Biochemist: The target is a glycerol dehydratase reactivation factor from Propionibacteriaceae, possibly just one domain of it, and the binder is a nanobody. Here are both chains, numbered sequentially as shown.
Target: MRIPPAESPTIELFAATGLDERQLSAVLLGVEEEGVPCVVSHREELNPLVLAKSAATSSRLGVGIGMSLDYAVVTLDKLPEARPYIVVQSTSAEAARLLGSNAARIVKRIPLRGFTERNQ
Starting binder: QVQLQESGGGLVQAGGSLRLSCAASGSISSIYFMDWDRQAPGKQRELVATISSSGKALYADSVKGRFTISRDNAKNTVYLQMNSLKPEDTAVYYCNAFVEDRGGDNPSYWGQGTQVTVSS

In silico complex, binder last:
Amino acid sequence: MRIPPAESPTIELFAATGLDERQLSAVLLGVEEEGVPCVVSHREELNPLVLAKSAATSSRLGVGIGMSLDYAVVTLDKLPEARPYIVVQSTSAEAARLLGSNAARIVKRIPLRGFTERNQ
Amino acid sequence: QVQLQESGGGLVQAGGSLRLSCAASGSISSIYFMDWDRQAPGKQRELVATISSSGKALYADSVKGRFTISRDNAKNTVYLQMNSLKPEDTAVYYCNAFVEDRGGDNPSYWGQGTQVTVSS
């Protein structure tokens, strides 16, 4: 299976192994609905902040998603690891989908959805 | 400011058990999640187990099935129950608390560590 060409920049999503597949799928659906490509990689790293920062640094769009424990984290390559852009502690598919949508909306520079409601 | 104090380390024969404790004090409401890490002589520090504020836990493959991380939120204490100990578990064990600080850039706080030695 071929990976997309490098000129097709993507949001990067780094996931800890053993993550809930339904939450991962929901995040990806949210990103896809906004029309921004996203690539998932699995890592042995378990810290969601480290995952998100590493993903953002690897992304040519400068936006990364880290998923571990019951957290999903969106951050930017220019932000410090300890101060990510969005942190959600959630088990619902709706919250995961919204976080994915907002990661893409950061790339598109359009208003985020439900941001203040989801900052837990 | 978060302060962490580990206890419960010691010398134990292979196959034995130990329970480590990490008591947190100070700005406890800022704690995002907590880890146990370990560092053996001549090796890099490695994550052993992590636990979220809701009690969701993940483990390194090397300790799965033998170690259990748990949390007592009323006491602000995290525990590591270590069973079926092996000589390769010999290390200094560190407690680590990751903090979320929307106004600062303060990633985490570490305890001083507690020595665990497993004799063959």
């Amino acid at each position: 299976m071929r990976i997309p060409p490098a000129e097709s920049p993507t949001i990067e999503l780094f996931a800890a192994t053993g993550l809930d597949e339904r939450q991962l799928s929901a995040v990806l659906l949210g990103v896809e609905e906004e029309g921004v490509p996203c690539v998932v990689s699995h890592r042995e790293e378990l810290n969601p902040l480290v995952l998100a920062k590493s993903a953002a640094t690897s992304s040519r769009l400068g936006v990364g998603i880290g998923m571990s424990l019951d957290y999903a984290v969106v951050t930017l390559d220019k932000l410090p690891e300890a101060r990510p852009y969005i942190v959600v502690q959630s088990t619902s598919a709706e919250a995961a989908r919204l976080l994915g949508s907002n990661a893409a909306r950061i790339v598109k520079r359009i208003p985020l959805r439900g941001f203040t409601e989801r900052n837990q | 400011q978060v302060q962490l104090q580990e206890s419960g380390g010691g010398l134990v024969q292979a196959g034995g058990s130990l329970r480590l404790s990490c008591a947190a004090s100070g700005s406890i409401s800022s704690i995002y999640f907590m880890d146990w890490d370990r560092q053996a002589p001549g090796k890099q520090r490695e994550l052993v187990a992590t636990i979220s504020s809701s009690g969701k836990a993940l483990y390194a493959d090397s300790v799965k099935g033998r170690f259990t991380i748990s949390r007592d939120n009323a006491k602000n204490t995290v525990y590591l129950q270590m069973n079926s100990l092996k000589p390769e578990d010999t290390a200094v064990y560190y407690c680590n608390a990751f903090v979320e600080d929307r106004g600062g850039d303060n990633p985490s706080y570490w305890g001083q560590g507690t020595q665990v030695t497993v004799s063959s």
How does the starting design sit?

Structural biologist: Mostly on its first two CDR loops. In CDR1, F33 rests against the target's N47, P48, L49, L69 and Y71, while Y32 covers Y71 and V87 and its backbone hydrogen-bonds to Y71. In CDR2, S52 and S54 hydrogen-bond to the target's D70, and S53 bonds to Q89 and, through its backbone, to Y71. T50 and L58 cover L46 and L69, K56 lies along L69, and framework L47 meets L46. CDR3 adds P107 against A82. So the target offers a greasy patch with one acidic residue, D70, in it. Keep in mind that everything we discuss, structures and outcomes alike, comes from a computed model: plausible, but not tested in the laboratory.

Biochemist: Then let's begin in CDR2. S52 touches L69 and Y71 and hydrogen-bonds to D70, and Y59 only grazes L46. Should S52D/Y59Q be avoided?

Structural biologist: Yes, predicted binding drops sharply, and the incumbent stays. The model no longer places the binder with any confidence, so there are no new contacts worth reading. A likely contributor is D52, which would set a negative charge near the target's own acidic D70, but the two replacements came together and can't be separated.

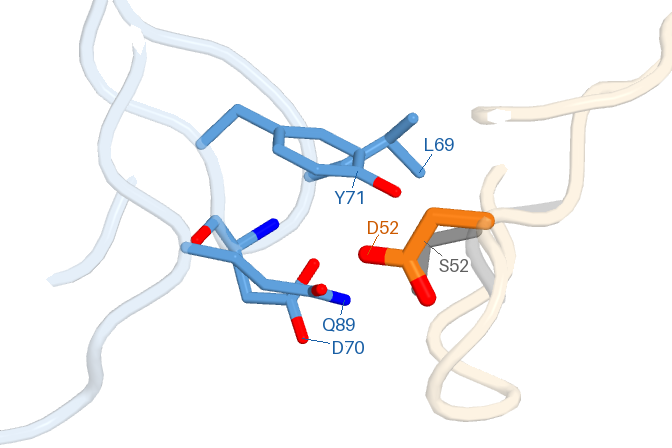
S52D, with the old side chain in gray, the new one in orange and the target's L69, D70, Y71 and Q89 in blue. Here and below, any dashes link polar atoms that lie close in one sampled model; some don't hold up in repeat predictions, and the text doesn't count them.

Biochemist: Next, CDR1. Y32 lies against Y71 and V87, and its backbone hydrogen-bonds to Y71. Does Y32I make the binder stick better?

Structural biologist: No, predicted binding stays roughly where it was, so the incumbent is unchanged. I32 keeps the backbone bond and the contact with Y71 but loses V87. Isoleucine is still greasy, which may be why this smaller side chain is tolerated.

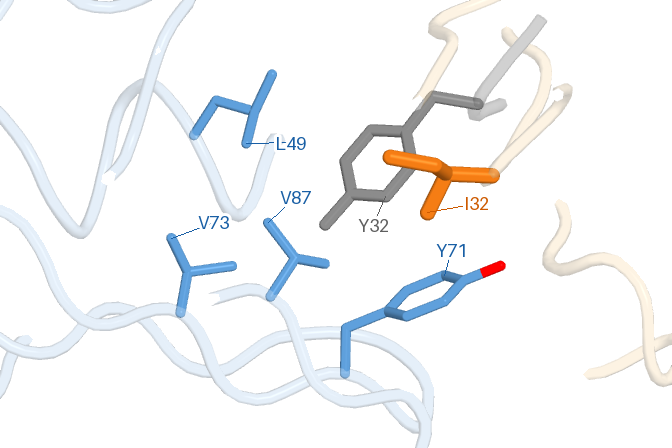
Y32I beside the target's L49, Y71, V73 and V87.

Biochemist: Now CDR3, where E100 has no lasting contact with the target. Does E100R weaken the interaction?

Structural biologist: No, the interaction is predicted to tighten, and this candidate becomes the incumbent. R100 itself makes only a light contact with V87, while L58, over in CDR2, now also reaches G18. Those contacts are too slight to explain the gain. The replacement does swap a negative charge for a positive one, but nothing in the model shows a partner for it.

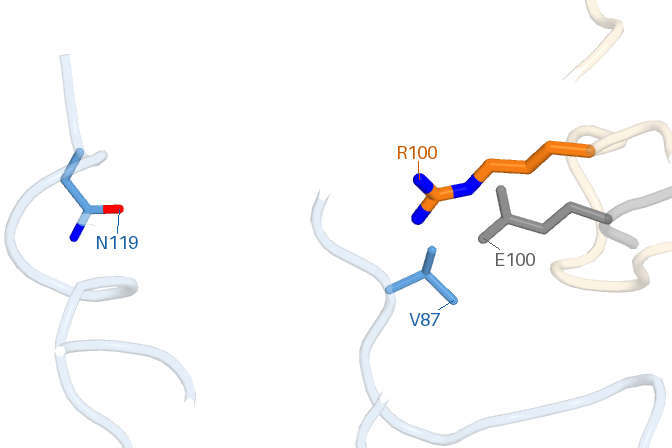
E100R near the target's V87 and N119.

Biochemist: With R100 in place, F33 is held against N47, P48, L69 and Y71. Should F33Y be avoided?

Structural biologist: Yes, the model expects a large loss, and the incumbent stays. It can't settle on a reliable placement for this candidate. Tyrosine keeps the ring and adds a hydroxyl, so my inference is that a polar group is poorly tolerated in this mostly greasy site.

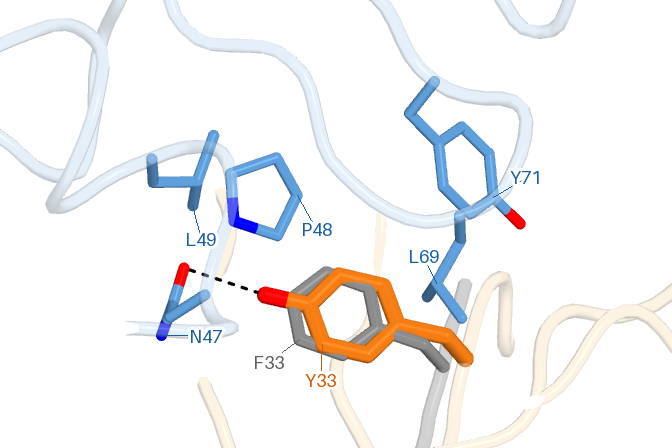
F33Y among the target's N47, P48, L49, L69 and Y71.

Biochemist: Staying at that position, but with a partner: F33T/S54G. F33 has the contacts we just named, and S54 hydrogen-bonds to D70. Does the pair make the binder stick better?

Structural biologist: No, it makes predicted binding much worse, and the incumbent stays. The binder shifts to a different pose, in which T33 only brushes N47, L49 and V50, and G54 sits lightly by A82. Threonine is smaller and more polar than phenylalanine, and glycine has no side chain to bond with D70. Either loss could matter, and this candidate doesn't tell us which does.

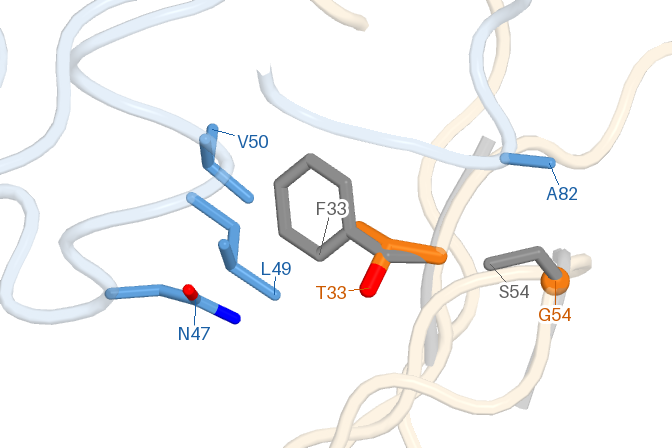
F33T/S54G, with the old binder laid onto the new pose, near the target's N47, L49, V50 and A82.

Biochemist: Then take S54 by itself, with its hydrogen bond to D70. Does S54K weaken the interaction?

Structural biologist: No, the interaction is essentially unaffected in the model, and the incumbent is kept. K54 gives up the hydrogen bond and lies against Q89 instead, while neighboring K56 moves onto D70. Positive charge close to an acidic residue may make up for the lost bond.

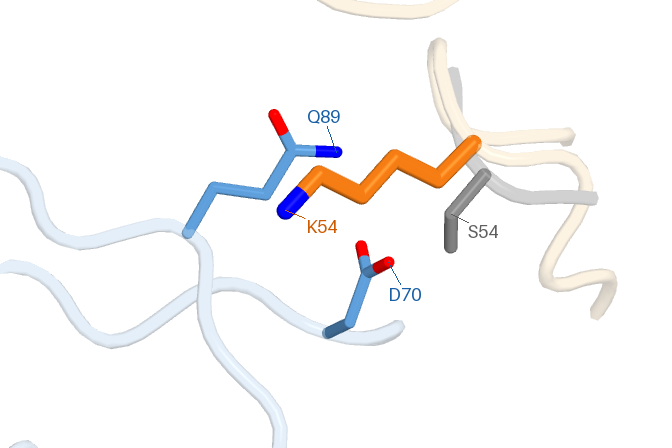
S54K beside the target's D70 and Q89.

Biochemist: Back to CDR3. G104 sits lightly near A82 and R83. Should G104Q be avoided?

Structural biologist: Yes, predicted binding drops, and the incumbent stays. Q104 touches the same two residues just as lightly, so the damage shows up elsewhere: S53 loses its hydrogen bond to Y71, K56 trades L69 for D70, and F98 comes away from N47. The bulkier side chain may be disturbing how the binder settles.

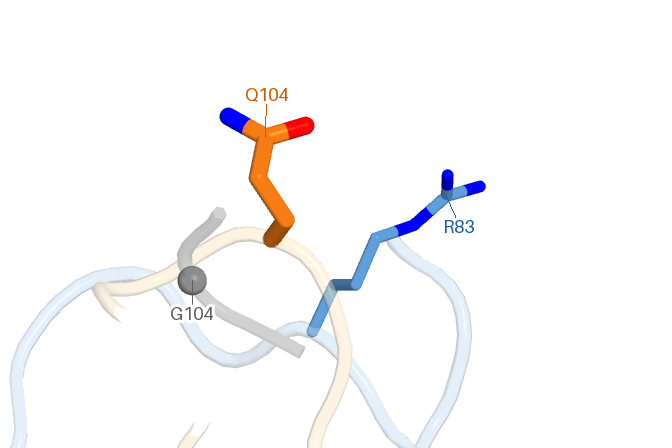
G104Q near the target's R83.

Biochemist: Y32 again, which still covers Y71 and V87 and bonds to Y71 through its backbone. Does Y32F make the binder stick better?

Structural biologist: Yes, it is predicted to improve binding, and it becomes the incumbent. F32 keeps all of those contacts and adds L49, although L58 loses G18 and F98 loses N47. The tyrosine's hydroxyl had no partner on the target, so removing it probably costs little and suits the greasy surroundings.

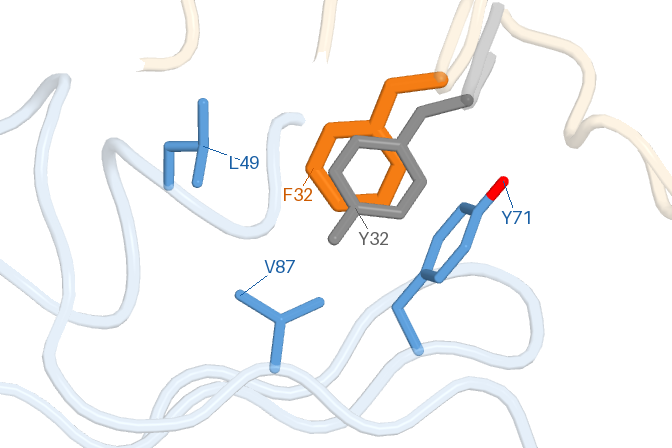
Y32F against the target's L49, Y71 and V87.

Biochemist: In this incumbent F33 touches N47, P48, L49, L69 and Y71, and D105 in CDR3 forms a salt bridge with R83. Does F33I/D105S weaken the interaction?

Structural biologist: Yes, the model has it weaker, and the incumbent stays. I33 keeps P48, L69 and Y71 but loses N47 and L49. S105 has no lasting contact, so the salt bridge is gone, along with a hydrogen bond from G103's backbone to R83. F98 regains N47. The smaller side chain and the missing charge are both plausible causes, and the pair can't be split.

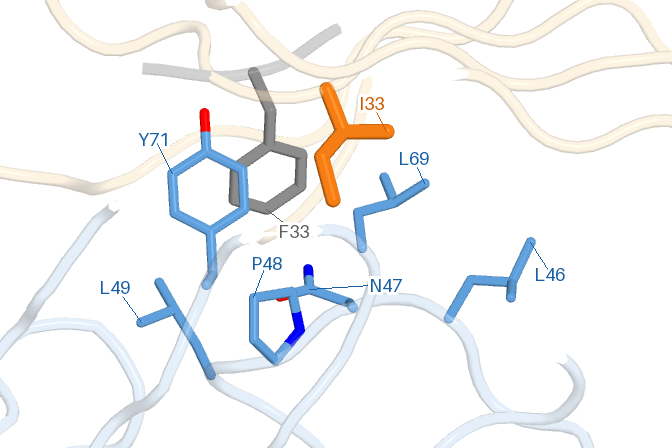
F33I among the target's L46, N47, P48, L49, L69 and Y71.

Biochemist: Now two residues with no lasting contact: S30 in CDR1 and P107 in CDR3. Should S30R/P107G be avoided?

Structural biologist: No, the pair is predicted to boost binding, and it becomes the incumbent. R30 hydrogen-bonds to Q89 and to the backbone of Q120, while G107 only skims A82. D35 also gains a hydrogen bond to N47, and F98 now covers L49 and P84. In exchange, F32 leaves L49, T50 leaves L46, and S53 loses its backbone bond to Y71. The long, polar arginine is the likelier source of the gain, but P107G was never tried alone.

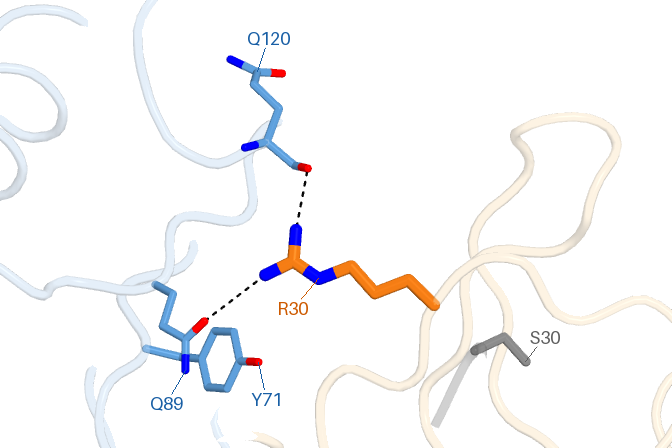
S30R reaching toward the target's Y71, Q89 and Q120.

Biochemist: Next is I51T/S108E. I51, in CDR2, lightly touches L69, and S108, in CDR3, lightly touches A82. Does the pair make the binder stick better?

Structural biologist: No, it makes predicted binding far worse, and the incumbent stays. T51 still touches L69 lightly, but E108 ends up close to the target's E81. Two negative charges side by side should repel, which makes E108 the main suspect, though I51T could contribute.

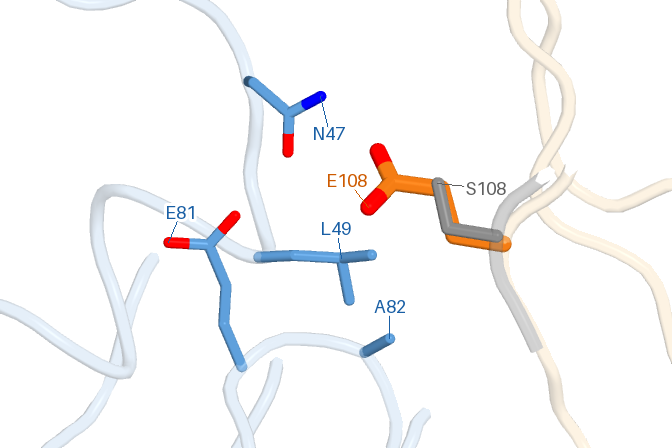
S108E near the target's N47, L49, E81 and A82.

Biochemist: K56 lies along L69. Does K56I weaken the interaction?

Structural biologist: Yes, and by a wide margin in the model, so the incumbent stays. Oddly, I56 still covers L69 and gains D70, so contacts alone don't explain the loss. What has gone is a positive charge in the neighborhood of acidic D70, and that is my best guess.

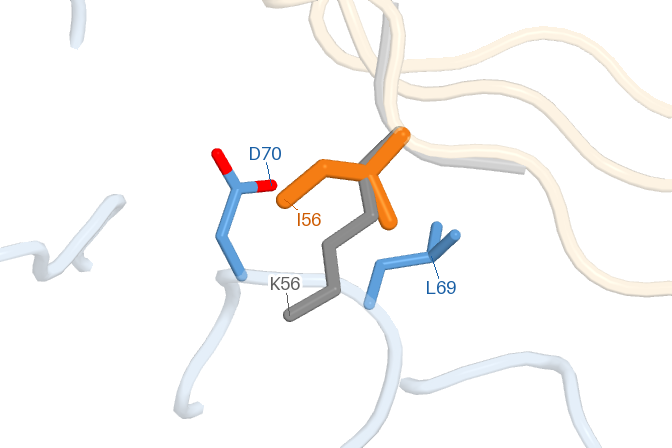
K56I beside the target's L69 and D70.

Biochemist: S108 once more, with its light touch on A82. Should S108Y be avoided?

Structural biologist: Not necessarily; it's predicted to be neutral, and the incumbent stays. Y108 hydrogen-bonds to N47 and rests against L49, but D35 loses its own hydrogen bond to N47. The gain and the loss may simply cancel out.

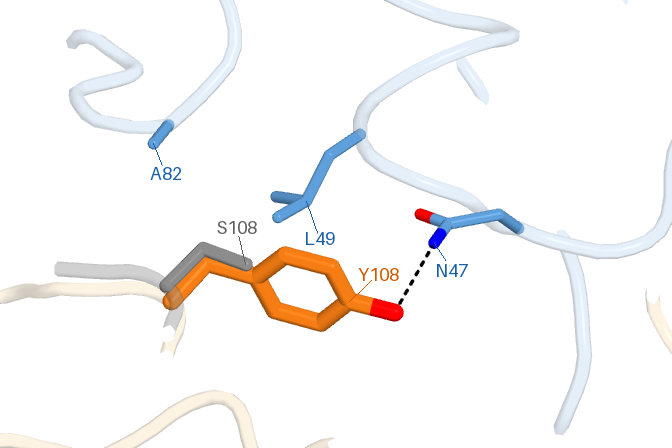
S108Y near the target's N47, L49 and A82.

Biochemist: L58 lies against L46 and L69. Does L58H make the binder stick better?

Structural biologist: No, the model predicts much worse binding, and the incumbent stays. H58 touches the same two leucines, so the contact list shows no difference. Histidine is more polar than leucine, though, and is probably a poor match for greasy neighbors.

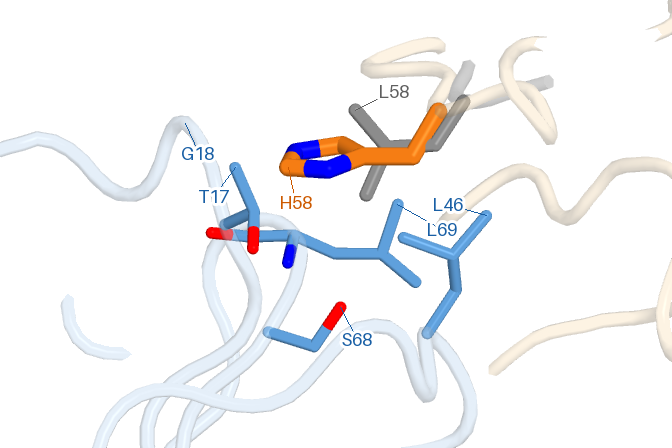
L58H among the target's T17, G18, L46, S68 and L69.

Biochemist: And a greasy alternative there, paired with a CDR3 change: L58I/N106H. L58 has those same contacts, and N106 lightly touches A82, R83 and V87. Does it weaken the interaction?

Structural biologist: Yes, strongly, according to the predictions, and the incumbent stays. I58 still covers L46 and L69, and H106 swaps its light touch on V87 for one on P84. The contacts don't account for so large a drop, and the pair doesn't say which replacement is to blame.

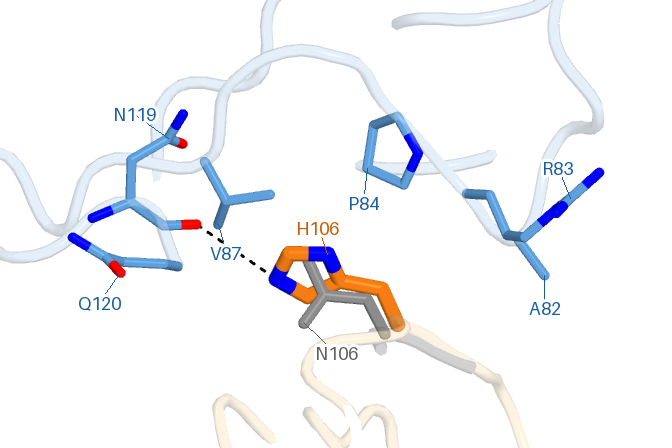
N106H near the target's A82, R83, P84, V87, N119 and Q120.

Biochemist: I51 has its light touch on L69, and F98 in CDR3 covers L49, P84 and V87. Should I51K/F98Y be avoided?

Structural biologist: Yes, predicted binding drops, and the incumbent stays. K51 and Y98 keep the contacts of the residues they replace, while S52 comes away from Y71. Both replacements add polarity next to greasy target residues, so either could be responsible.

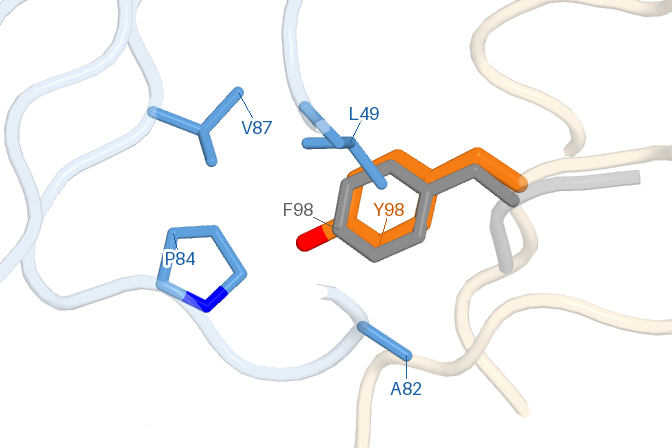
F98Y against the target's L49, A82, P84 and V87.

Biochemist: S53 hydrogen-bonds to Y71, and S108 still has its light touch on A82. Does S53N/S108T make the binder stick better?

Structural biologist: Yes, it is predicted to improve binding, and it becomes the incumbent. N53 hydrogen-bonds to both Y71 and Q89, and T108 lightly touches L49 as well as A82. F33 loses N47 and S52 loses Y71, evidently at an acceptable price. Asparagine's longer polar side chain is the likelier help, but the two replacements weren't separated.

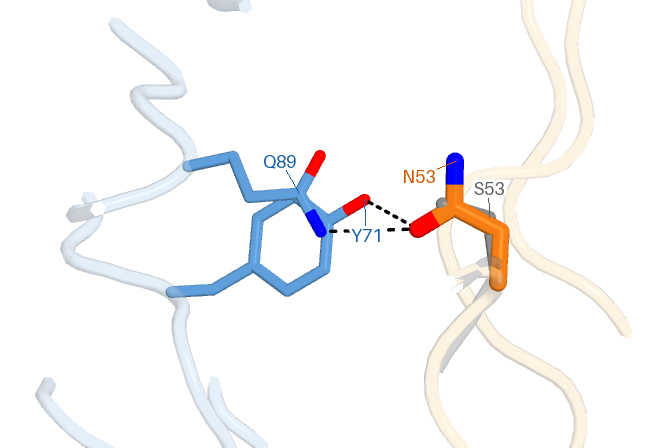
S53N beside the target's Y71 and Q89.

Biochemist: Finally for L58, which covers L46 and L69, an aromatic: L58F/D105S. D105 now only lightly touches R83. Does the pair weaken the interaction?

Structural biologist: No, the interaction is essentially unaffected in the model, and the incumbent stays. F58 spreads over A16, G18, L46, S68 and L69, while S105 has no lasting contact. The wider greasy contact brings no net gain. It may be offsetting a cost from losing D105, but the pair can't show that.

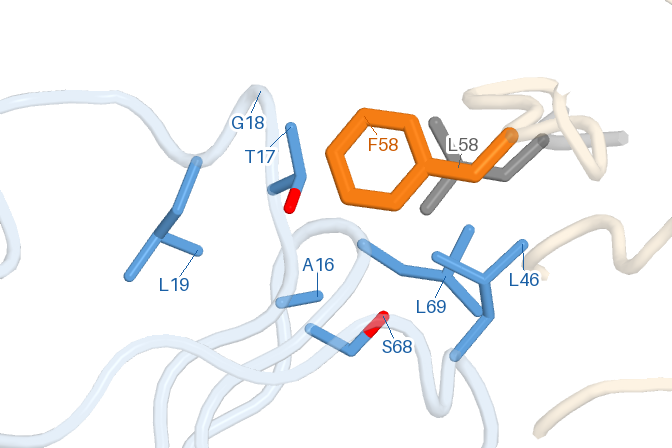
L58F among the target's A16, T17, G18, L19, L46, S68 and L69.

Biochemist: So which design comes out on top?

Structural biologist: The incumbent carrying S30R, Y32F, S53N, E100R, P107G and S108T. It is predicted to bind far better than the starting design, and the model is confident of its interface.
Final binder: QVQLQESGGGLVQAGGSLRLSCAASGSISRIFFMDWDRQAPGKQRELVATISNSGKALYADSVKGRFTISRDNAKNTVYLQMNSLKPEDTAVYYCNAFVRDRGGDNGTYWGQGTQVTVSS

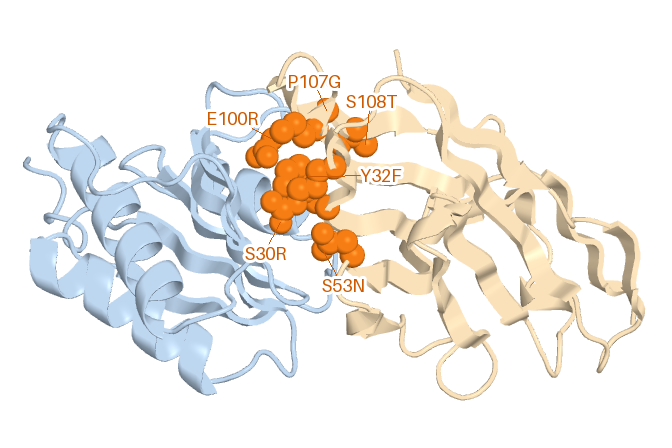
The whole final complex, with the target in pale blue, the binder in pale orange and the side chains that differ from the start as orange spheres.

Biochemist: What does this target want from a binder, then?

Structural biologist: The predictions favor a greasy core with polar residues around it. Position 33 wants phenylalanine, set against P48, L49, L69 and Y71: tyrosine fails there by itself, and threonine and isoleucine both sit in losing pairs. Position 32 also favors phenylalanine, though isoleucine roughly matches the original tyrosine. Position 58 wants a greasy side chain. Leucine is the safe choice, histidine is costly, phenylalanine looks tolerable, and isoleucine is doubtful because it was only tried alongside N106H.

Biochemist: And the polar positions?

Structural biologist: Around D70, keep S52 and K56, and avoid adding negative charge. Position 54 accepts serine or lysine. Toward Q89, arginine at 30 and asparagine at 53 look favorable, with the caution that each arrived with a partner. In CDR3, keep G104 and F98, and favor arginine at 100, even though its benefit isn't explained by contacts. Position 108 takes serine, threonine or tyrosine, but glutamate is best avoided so close to E81. I'd leave I51 alone too, since both of its replacements came in losing pairs. D105 remains open: losing it coincided with a worse result once and with no change another time.